# Fitting a nanobody to a four-helix bundle

A glutamate projects from a helix of the target, a four-helix bundle protein from candidate-phyla bacteria, and meets both arginine and tyrosine side chains of a 125-residue nanobody. All structures and binding effects described here are computed predictions, not laboratory measurements.

Target sequence: MPIKSFRDLEVYNESLELAIEVDKLLRTFPKDEKFLLIDQMKRASRGIAPLIAEGYAKRESIKEFQKFVRDALAEANEMLTHLELAIRFKYVKDQETGTGLIEGYDRLGKKLTNLKDHWQNFK

Starting nanobody: QVQLQESGGGLVQAGGSLRLSCTTSGFTDSIYSISWFRQAPGEEREFVGAIRARIGVTYYADSVKGRFTISRDNAKNTFYLQMNSLKTEDTAVYYCAAGVDPDTDGFREDDYDYWGQGTQVTVSS

Co-folded model of the target and the binder:
């Protein structure tokens, strides 16, 4: 499928859907985490898509593109850590959902790395 | 429009296994979630499990966790419900359903826009 917009990027769409599912998960976390783990996970999960969009907008510069995609990758990796903590704290009631989200962010991270390293193939 | 067709229902002994299939067609890129619901005689239709189509995240009702697994085969546009360690209380008509709105919770009948006709699963003692 031709790429005409950042909205056509697989990583953009996956990051949005992952953030939506994380939002649903976070509704079940203890209120004590509202300004701690919940806030951190909201920021990390919701920050990925805008970084991808900004990198796409600046894609004429390889260095700018790679910077923003690298920043998006950092947020995806942060989510892996947060989800592991949430599971170990037993905040995640459905174990398959928790591991599924970890796998989702891991896949997203691999796709972001590939996009960053191979952008010159799309010029 | 999305169209759904279930298959794989039948009679099985308690403790046995059965795999249901849900074949999708139409605008499948619009699908946010595929779910399975079931309805026993005289009961309301109840949620069994779901898979978010793009990202593969799954959800299960407490009554089936650890026994049922949802998976997909993108090459065949098919979603599966693998049912293991079946109990007589699993006897029901099983429906697959597709929802297109990610703003829904994805656990209620009202969250799903397209439905199959259902397939009977009967678990004998």
């Amino acid at each position: 499928m031709p790429i005409k917009s950042f909205r056509d990027l697989e990583v953009y769409n996956e990051s949005l859907e992952l953030a939506i599912e994380v939002d649903k998960l976070l509704r079940t976390f203890p209120k004590d985490e509202k300004f701690l783990l919940i806030d951190q996970m909201k920021r990390a999960s919701r920050g990925i898509a805008p970084l991808i969009a900004e990198g796409y907008a600046k894609r004429e510069s390889i260095k700018e593109f790679q910077k923003f995609v690298r920043d998006a990758l950092a947020e995806a990796n942060e989510m892996l850590t947060h989800l592991e903590l949430a599971i170990r704290f037993k905040y995640v009631k459905d174990q398959e959902t928790g591991t599924g989200l970890i796998e989702g962010y891991d896949r997203l991270g691999k796709k972001l790395t590939n996009l960053k390293d191979h952008w010159q193939n799309f010029k | 429009q999305v169209q759904l067709q279930e298959s794989g229902g039948g009679l099985v002994q308690a403790g046995g296994s059965l795999r249901l299939s849900c074949t999708t067609s139409g605008f499948t890129d619009s699908i946010y979630s595929i779910s399975w619901f079931r309805q026993a005689p005289g009961e309301e239709r109840e949620f069994v499990g779901a898979i978010r189509a793009r990202i593969g995240v799954t959800y299960y009702a407490d009554s089936v966790k650890g026994r049922f697994t949802i998976s997909r085969d993108n090459a065949k546009n098919t979603f599966y419900l693998q049912m293991n360690s079946l109990k007589t209380e699993d006897t029901a008509v099983y429906y697959c359903a597709a929802g297109v709105d990610p703003d829904t919770d994805g656990f209620r009948e009202d969250d799903y826009d397209y439905w199959g006709q259902g397939t009977q699963v009967t678990v004998s003692s």

Numbering runs sequentially along each chain and follows no antibody scheme. The glutamate is target Glu21, on a largely acidic surface that also offers Leu18, Leu101, Lys24 and Arg107. The nanobody reaches it mainly through its second binding loop, CDR2, with help from CDR1 and CDR3. Each round makes replacements in the parent, the best nanobody so far.

## Round 1: Y32K and I55M

What happens with lysine at position 32 in CDR1 and methionine at 55 in CDR2?

Result: Computed binding goes down sharply. In the parent, Tyr32 hydrogen-bonds to target Glu21 and Lys24, while Ile55 rests against target Glu17, Leu18 and Glu21 and has a backbone hydrogen bond with Arg107. The variant cannot be placed reliably. Lysine may be repelled by Lys24, or flexible methionine may fit poorly.

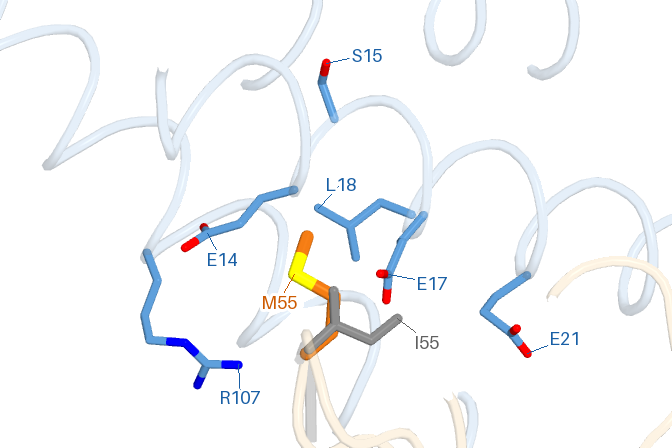
I55M overlaid on the parent's pose, with the old side chain gray, the new one orange and target residues, including Glu17, Leu18 and Glu21, blue. Here and below, any dashes link polar atoms that lie close in one sampled model; only those that persist from model to model count as bonds in the text.

## Round 2: R52Y and I55L

How does CDR2 respond to tyrosine at 52 and leucine at 55?

Result: The variant scores far below the parent, with no dependable binding position. Binder Arg52 lies against target Glu21 and forms a salt bridge that neutral tyrosine cannot supply. Leucine also branches differently from isoleucine, so either replacement could be responsible.

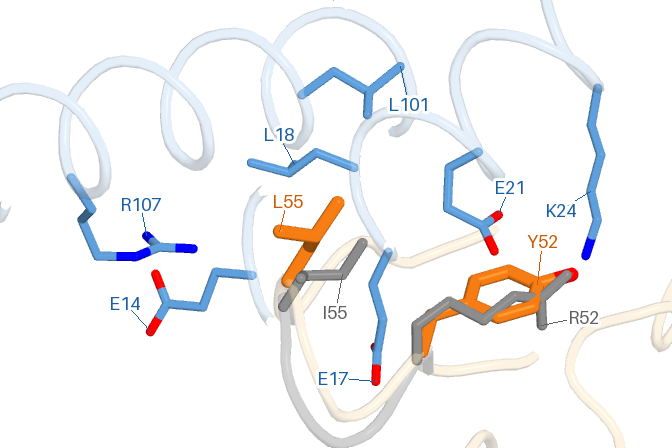
R52Y and I55L overlaid on the parent's pose, near target Glu17, Leu18, Glu21 and Lys24.

## Round 3: Y32R and R54Y

What if CDR1 Tyr32 and CDR2 Arg54 trade side chains?

Result: This is expected to be a much weaker binder. The parent's Arg54 stretches along target Asn13, Glu14 and Glu17, forming a salt bridge with the last. The swap preserves net charge yet leaves the docking uncertain, suggesting that it matters where each side chain sits.

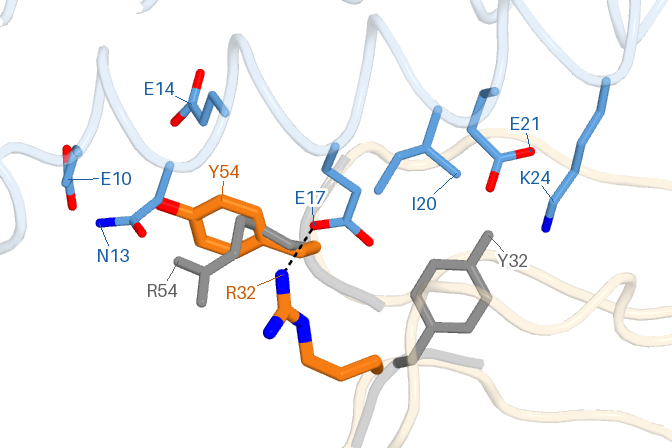
Y32R and R54Y with target Asn13, Glu14, Glu17, Glu21 and Lys24.

## Round 4: Y32R and R54N

How does arginine at 32 fare with asparagine at 54?

Result: Computed binding goes down, though less steeply than in round 3. Asparagine lacks the reach and charge that Arg54 brings to target Glu17, and the binder again gives up Tyr32. No clear complex emerges to explain the milder loss.

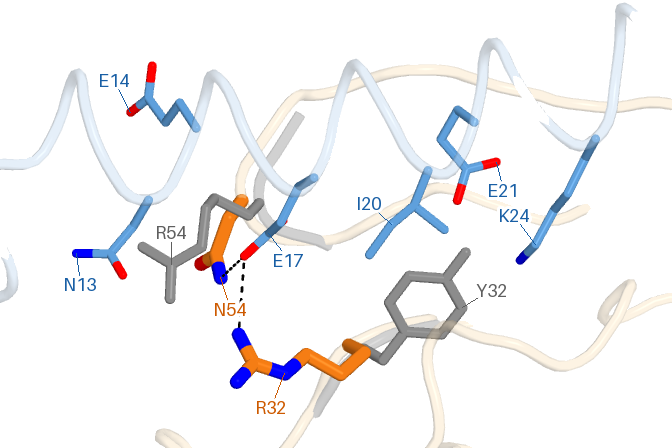
Y32R and R54N beside target Asn13, Glu17, Glu21 and Lys24.

## Round 5: Y59R and P102N

What follows from arginine at 59 in CDR2 and asparagine at 102 in CDR3?

Result: The pair scores far below the parent, and its contacts are unresolved. Binder Tyr59 ordinarily hydrogen-bonds to target Glu21 and leans on Thr97, while binder Pro102 has a backbone hydrogen bond with target Lys24. Arginine may fit badly despite the acidic surroundings, or losing proline may loosen CDR3.

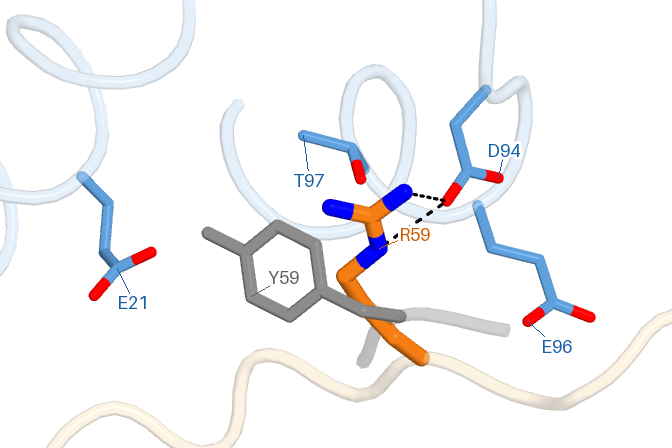
Y59R with target Glu21, Asp94, Glu96 and Thr97.

## Round 6: V57N

What does asparagine do in place of CDR2 Val57?

Result: A weaker binder is expected. Valine sits against target Leu101, whereas the variant finds no convincing placement. A polar amide probably gains too little beside leucine to repay the cost of shedding water.

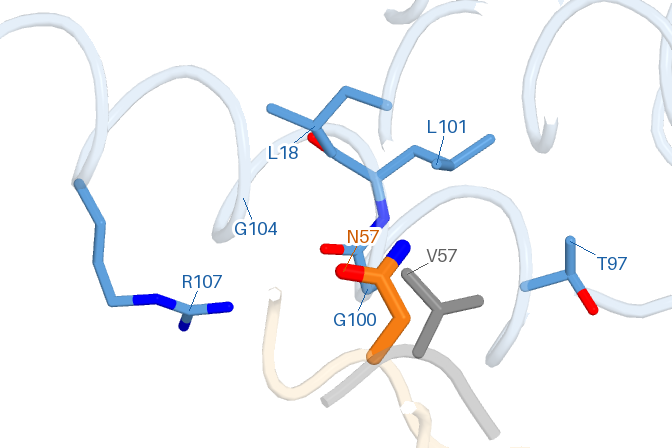
V57N near target Leu18, Thr97, Gly100 and Leu101.

## Round 7: P102E

How does the design respond to glutamate at 102 in CDR3?

Result: Computed binding is essentially unchanged, and the starting design remains the parent. The backbone hydrogen bond with target Lys24 survives, although the new carboxylate approaches the like charge of target Glu17. The position may be tolerant because that bond needs no particular side chain.

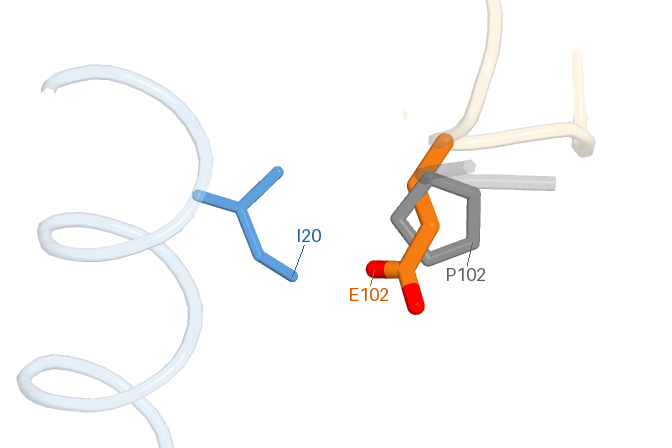
P102E beside target Ile20.

## Round 8: Y32D and T58L

What comes of aspartate at 32 in CDR1 with leucine at 58 in CDR2?

Result: Computed binding goes down a long way, leaving no trustworthy arrangement. Aspartate would bring negative charge toward target Glu21, where Tyr32 offers a hydrogen bond. Binder Thr58 only grazes target Glu96 and Thr97, but its replacement may also contribute.

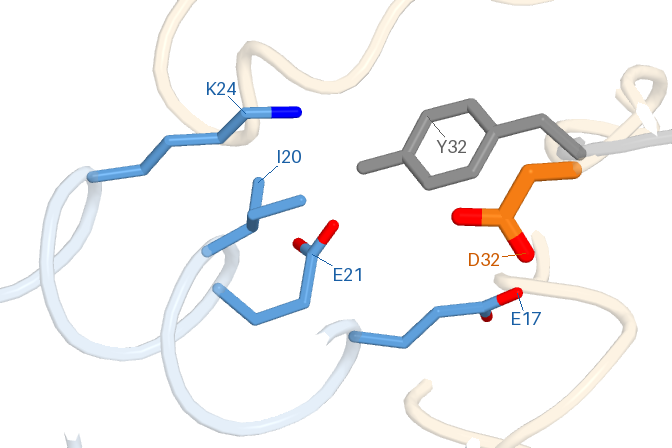
Y32D overlaid on the parent's pose, with target Glu17, Ile20, Glu21 and Lys24.

## Round 9: Y59N

What happens when CDR2 Tyr59 becomes asparagine?

Result: The variant scores above the parent and takes its place. Tyrosine's hydrogen bond to target Glu21 and its contact with Thr97 give way to a faint touch on Asp94. Elsewhere, binder Pro102 settles against target Ile20, and binder Tyr32 loses its bond to target Lys24. Removing the ring may let the nanobody seat differently, but the contacts alone do not explain the gain.

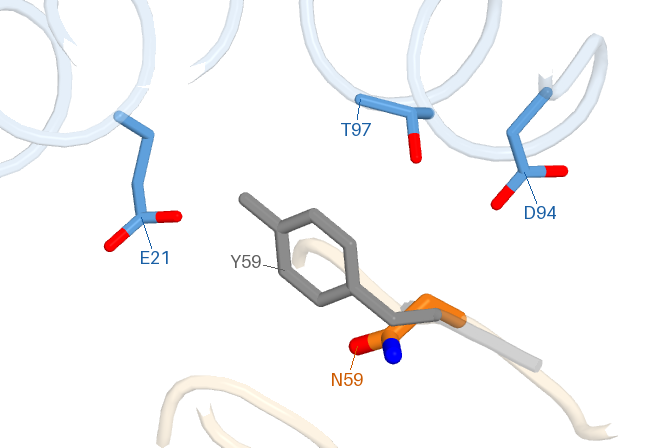
Y59N with target Glu21, Asp94 and Thr97.

## Round 10: V57L

With Asn59 in place, what does leucine do at CDR2 position 57?

Result: Computed binding goes up, and V57L is carried forward. In this parent, valine only brushes target Gly100 and Leu101. Leucine, one carbon larger, nestles against both and also reaches target Glu21 and Thr97. It probably fills space between the helices that valine leaves open.

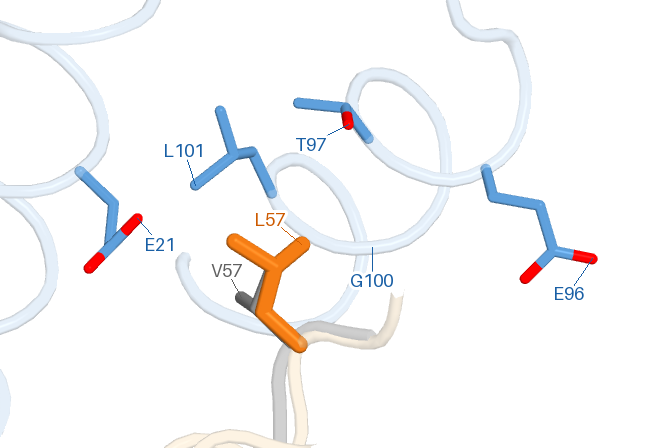
V57L among target Glu21, Thr97, Gly100 and Leu101.

## Round 11: G99T

What is the effect of threonine in place of Gly99 in CDR3?

Result: The design is expected to be a weaker binder. Neither residue makes lasting contact with the target, but binder Tyr32 regains its bond to target Lys24 and loses its packing against Glu17. The effect seems indirect, perhaps because a branched side chain disturbs a loop shape that glycine allows.

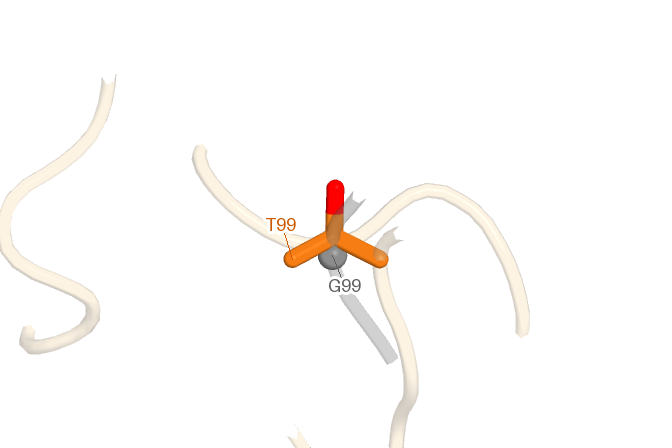
G99T, with no target residue close enough to be drawn.

## Round 12: L57N

How does asparagine compare with leucine at binder position 57?

Result: It scores far below leucine. The snug fit against target Glu21, Thr97, Gly100 and Leu101 gives way to an ill-defined complex. Together with rounds 6 and 10, this points to a need for nonpolar bulk, since asparagine resembles leucine in shape but is polar.

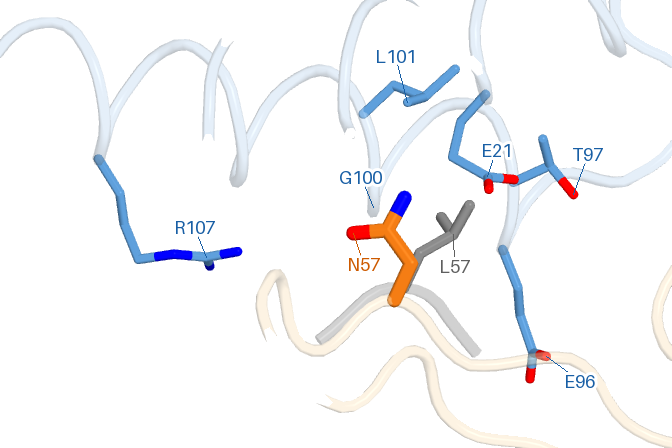
L57N among target Glu21, Thr97, Gly100 and Leu101.

## Round 13: R52N

What if CDR2 Arg52 alone becomes asparagine?

Result: Computed binding goes down steeply, and the nanobody's position becomes uncertain. The replacement removes a positive charge near target Lys24, but also the salt bridge to Glu21. That bridge and arginine's packing apparently outweigh any repulsion, consistent with round 2.

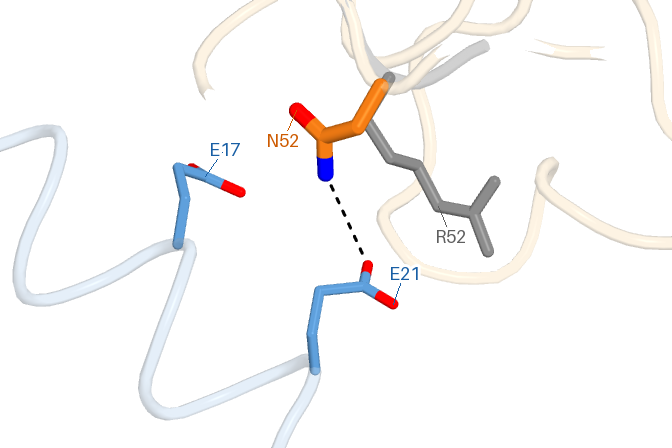
R52N with target Glu17 and Glu21.

## Round 14: L57K and N59E

How does CDR2 fare with lysine at 57 and glutamate at 59?

Result: A far weaker binder is expected, with no settled orientation. Lysine would put a charge where leucine covers target Leu101, and glutamate would put an acid where asparagine skims target Asp94. Both are plausible penalties, and this round cannot separate them.

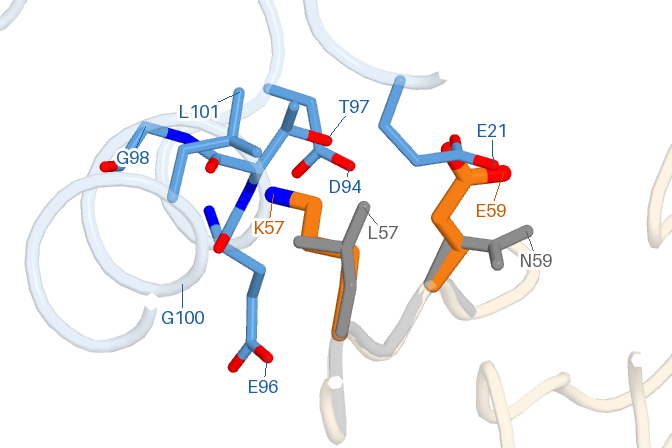
L57K and N59E overlaid on the parent's pose, near target Glu21, Asp94, Thr97 and Leu101.

## Round 15: I55K and T58Y

What do lysine at 55 and tyrosine at 58 do in CDR2?

Result: Together they score far below the parent. There, Ile55 lies against target Glu17 and Leu18, and Thr58 now hydrogen-bonds to target Glu96. The new contacts cannot be read reliably, but lysine may suit Leu18 poorly, and tyrosine may be too large to reproduce threonine's bond.

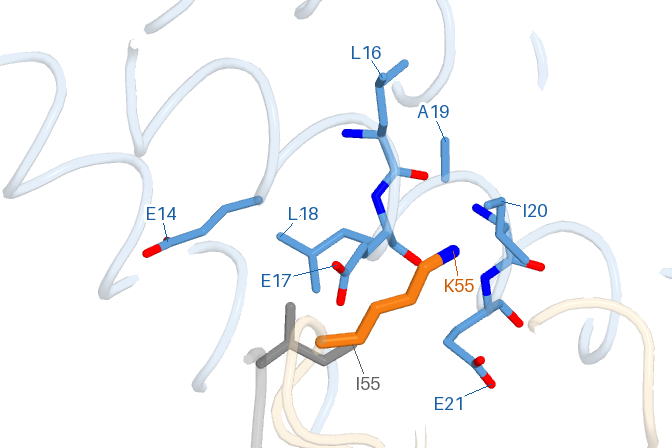
I55K overlaid on the parent's pose, with target Glu14, Glu17, Leu18 and Glu21.

## Round 16: D103M and T104V

What do methionine at 103 and valine at 104 do in CDR3?

Result: The variant is expected to be a stronger binder and becomes the parent. Asp103 has no steady partner, whereas Met103 lightly touches target Ile20 and Lys24. Val104 keeps threonine's backbone hydrogen bond with Lys24, and binder Asn59 gains hydrogen bonds to target Asp94 and Thr97. Shedding a negative charge near an acidic surface may help, but neither replacement can be credited alone.

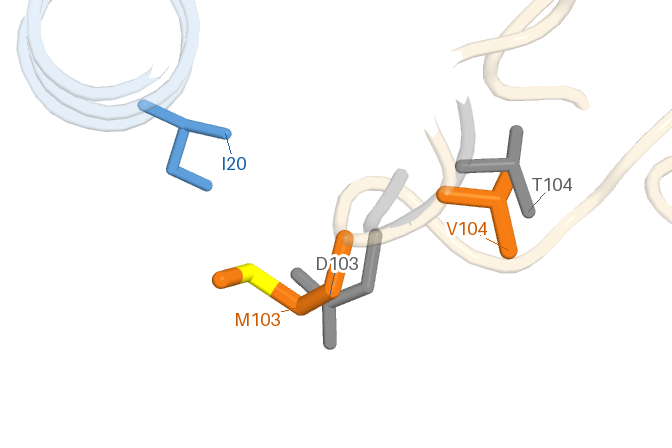
D103M and T104V beside target Ile20.

## Round 17: I55T

What happens when threonine replaces CDR2 Ile55?

Result: Computed binding goes down heavily, and the parent stays. Isoleucine presses against target Glu17 and Leu18, while the variant has no well-defined fit. Threonine could in principle keep the backbone bond with target Arg107, so lost nonpolar surface is the likelier cause.

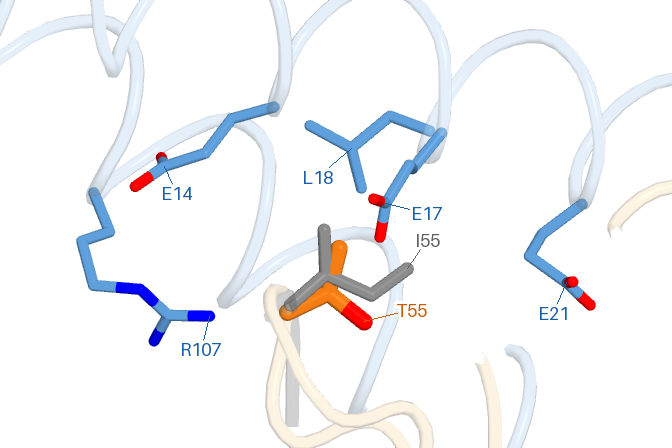
I55T overlaid on the parent's pose, near target Glu17, Leu18, Glu21 and Arg107.

## The design with V57L, Y59N, D103M and T104V

The best design comes from round 16. It scores far above the start, although its predicted interface carries only moderate confidence.

Final nanobody: QVQLQESGGGLVQAGGSLRLSCTTSGFTDSIYSISWFRQAPGEEREFVGAIRARIGLTNYADSVKGRFTISRDNAKNTFYLQMNSLKTEDTAVYYCAAGVDPMVDGFREDDYDYWGQGTQVTVSS

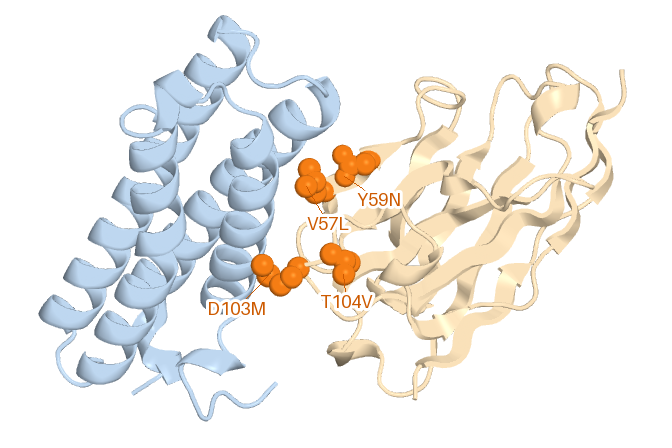
The whole final complex, with the target pale blue, the binder pale orange and the side chains of V57L, Y59N, D103M and T104V as orange spheres.

## What this target wants from a binder

The predictions favor a CDR2 that combines well-placed positive charges with nonpolar packing. Binder Arg52 and Arg54 pair with target Glu21 and Glu17, while Ile55 covers target Leu18 and Leu57 fits against target Gly100 and Leu101. Single replacements support the choices at 52, 55 and 57. The case for Arg54, and for Tyr32 with its hydrogen bond to target Glu21, rests on paired replacements.

Around this core, the favored design has small polar side chains at 58 and 59, hydrogen-bonding to target Asp94, Glu96 and Thr97. Framework Tyr60 leans on target Glu96, and framework Lys65 forms a salt bridge with target Asp94. CDR3 holds target Lys24 through backbone bonds at 102 and 104, and does best with glycine at 99 and the nonpolar pair Met103 and Val104.

The predictions argue against polar side chains at 55 or 57, against giving up Arg52 and, less directly, against a charge at 32. Although the site is acidic, every variant that introduces a lysine or arginine scores below its parent, so positive charge appears useful only where it fits against a specific partner.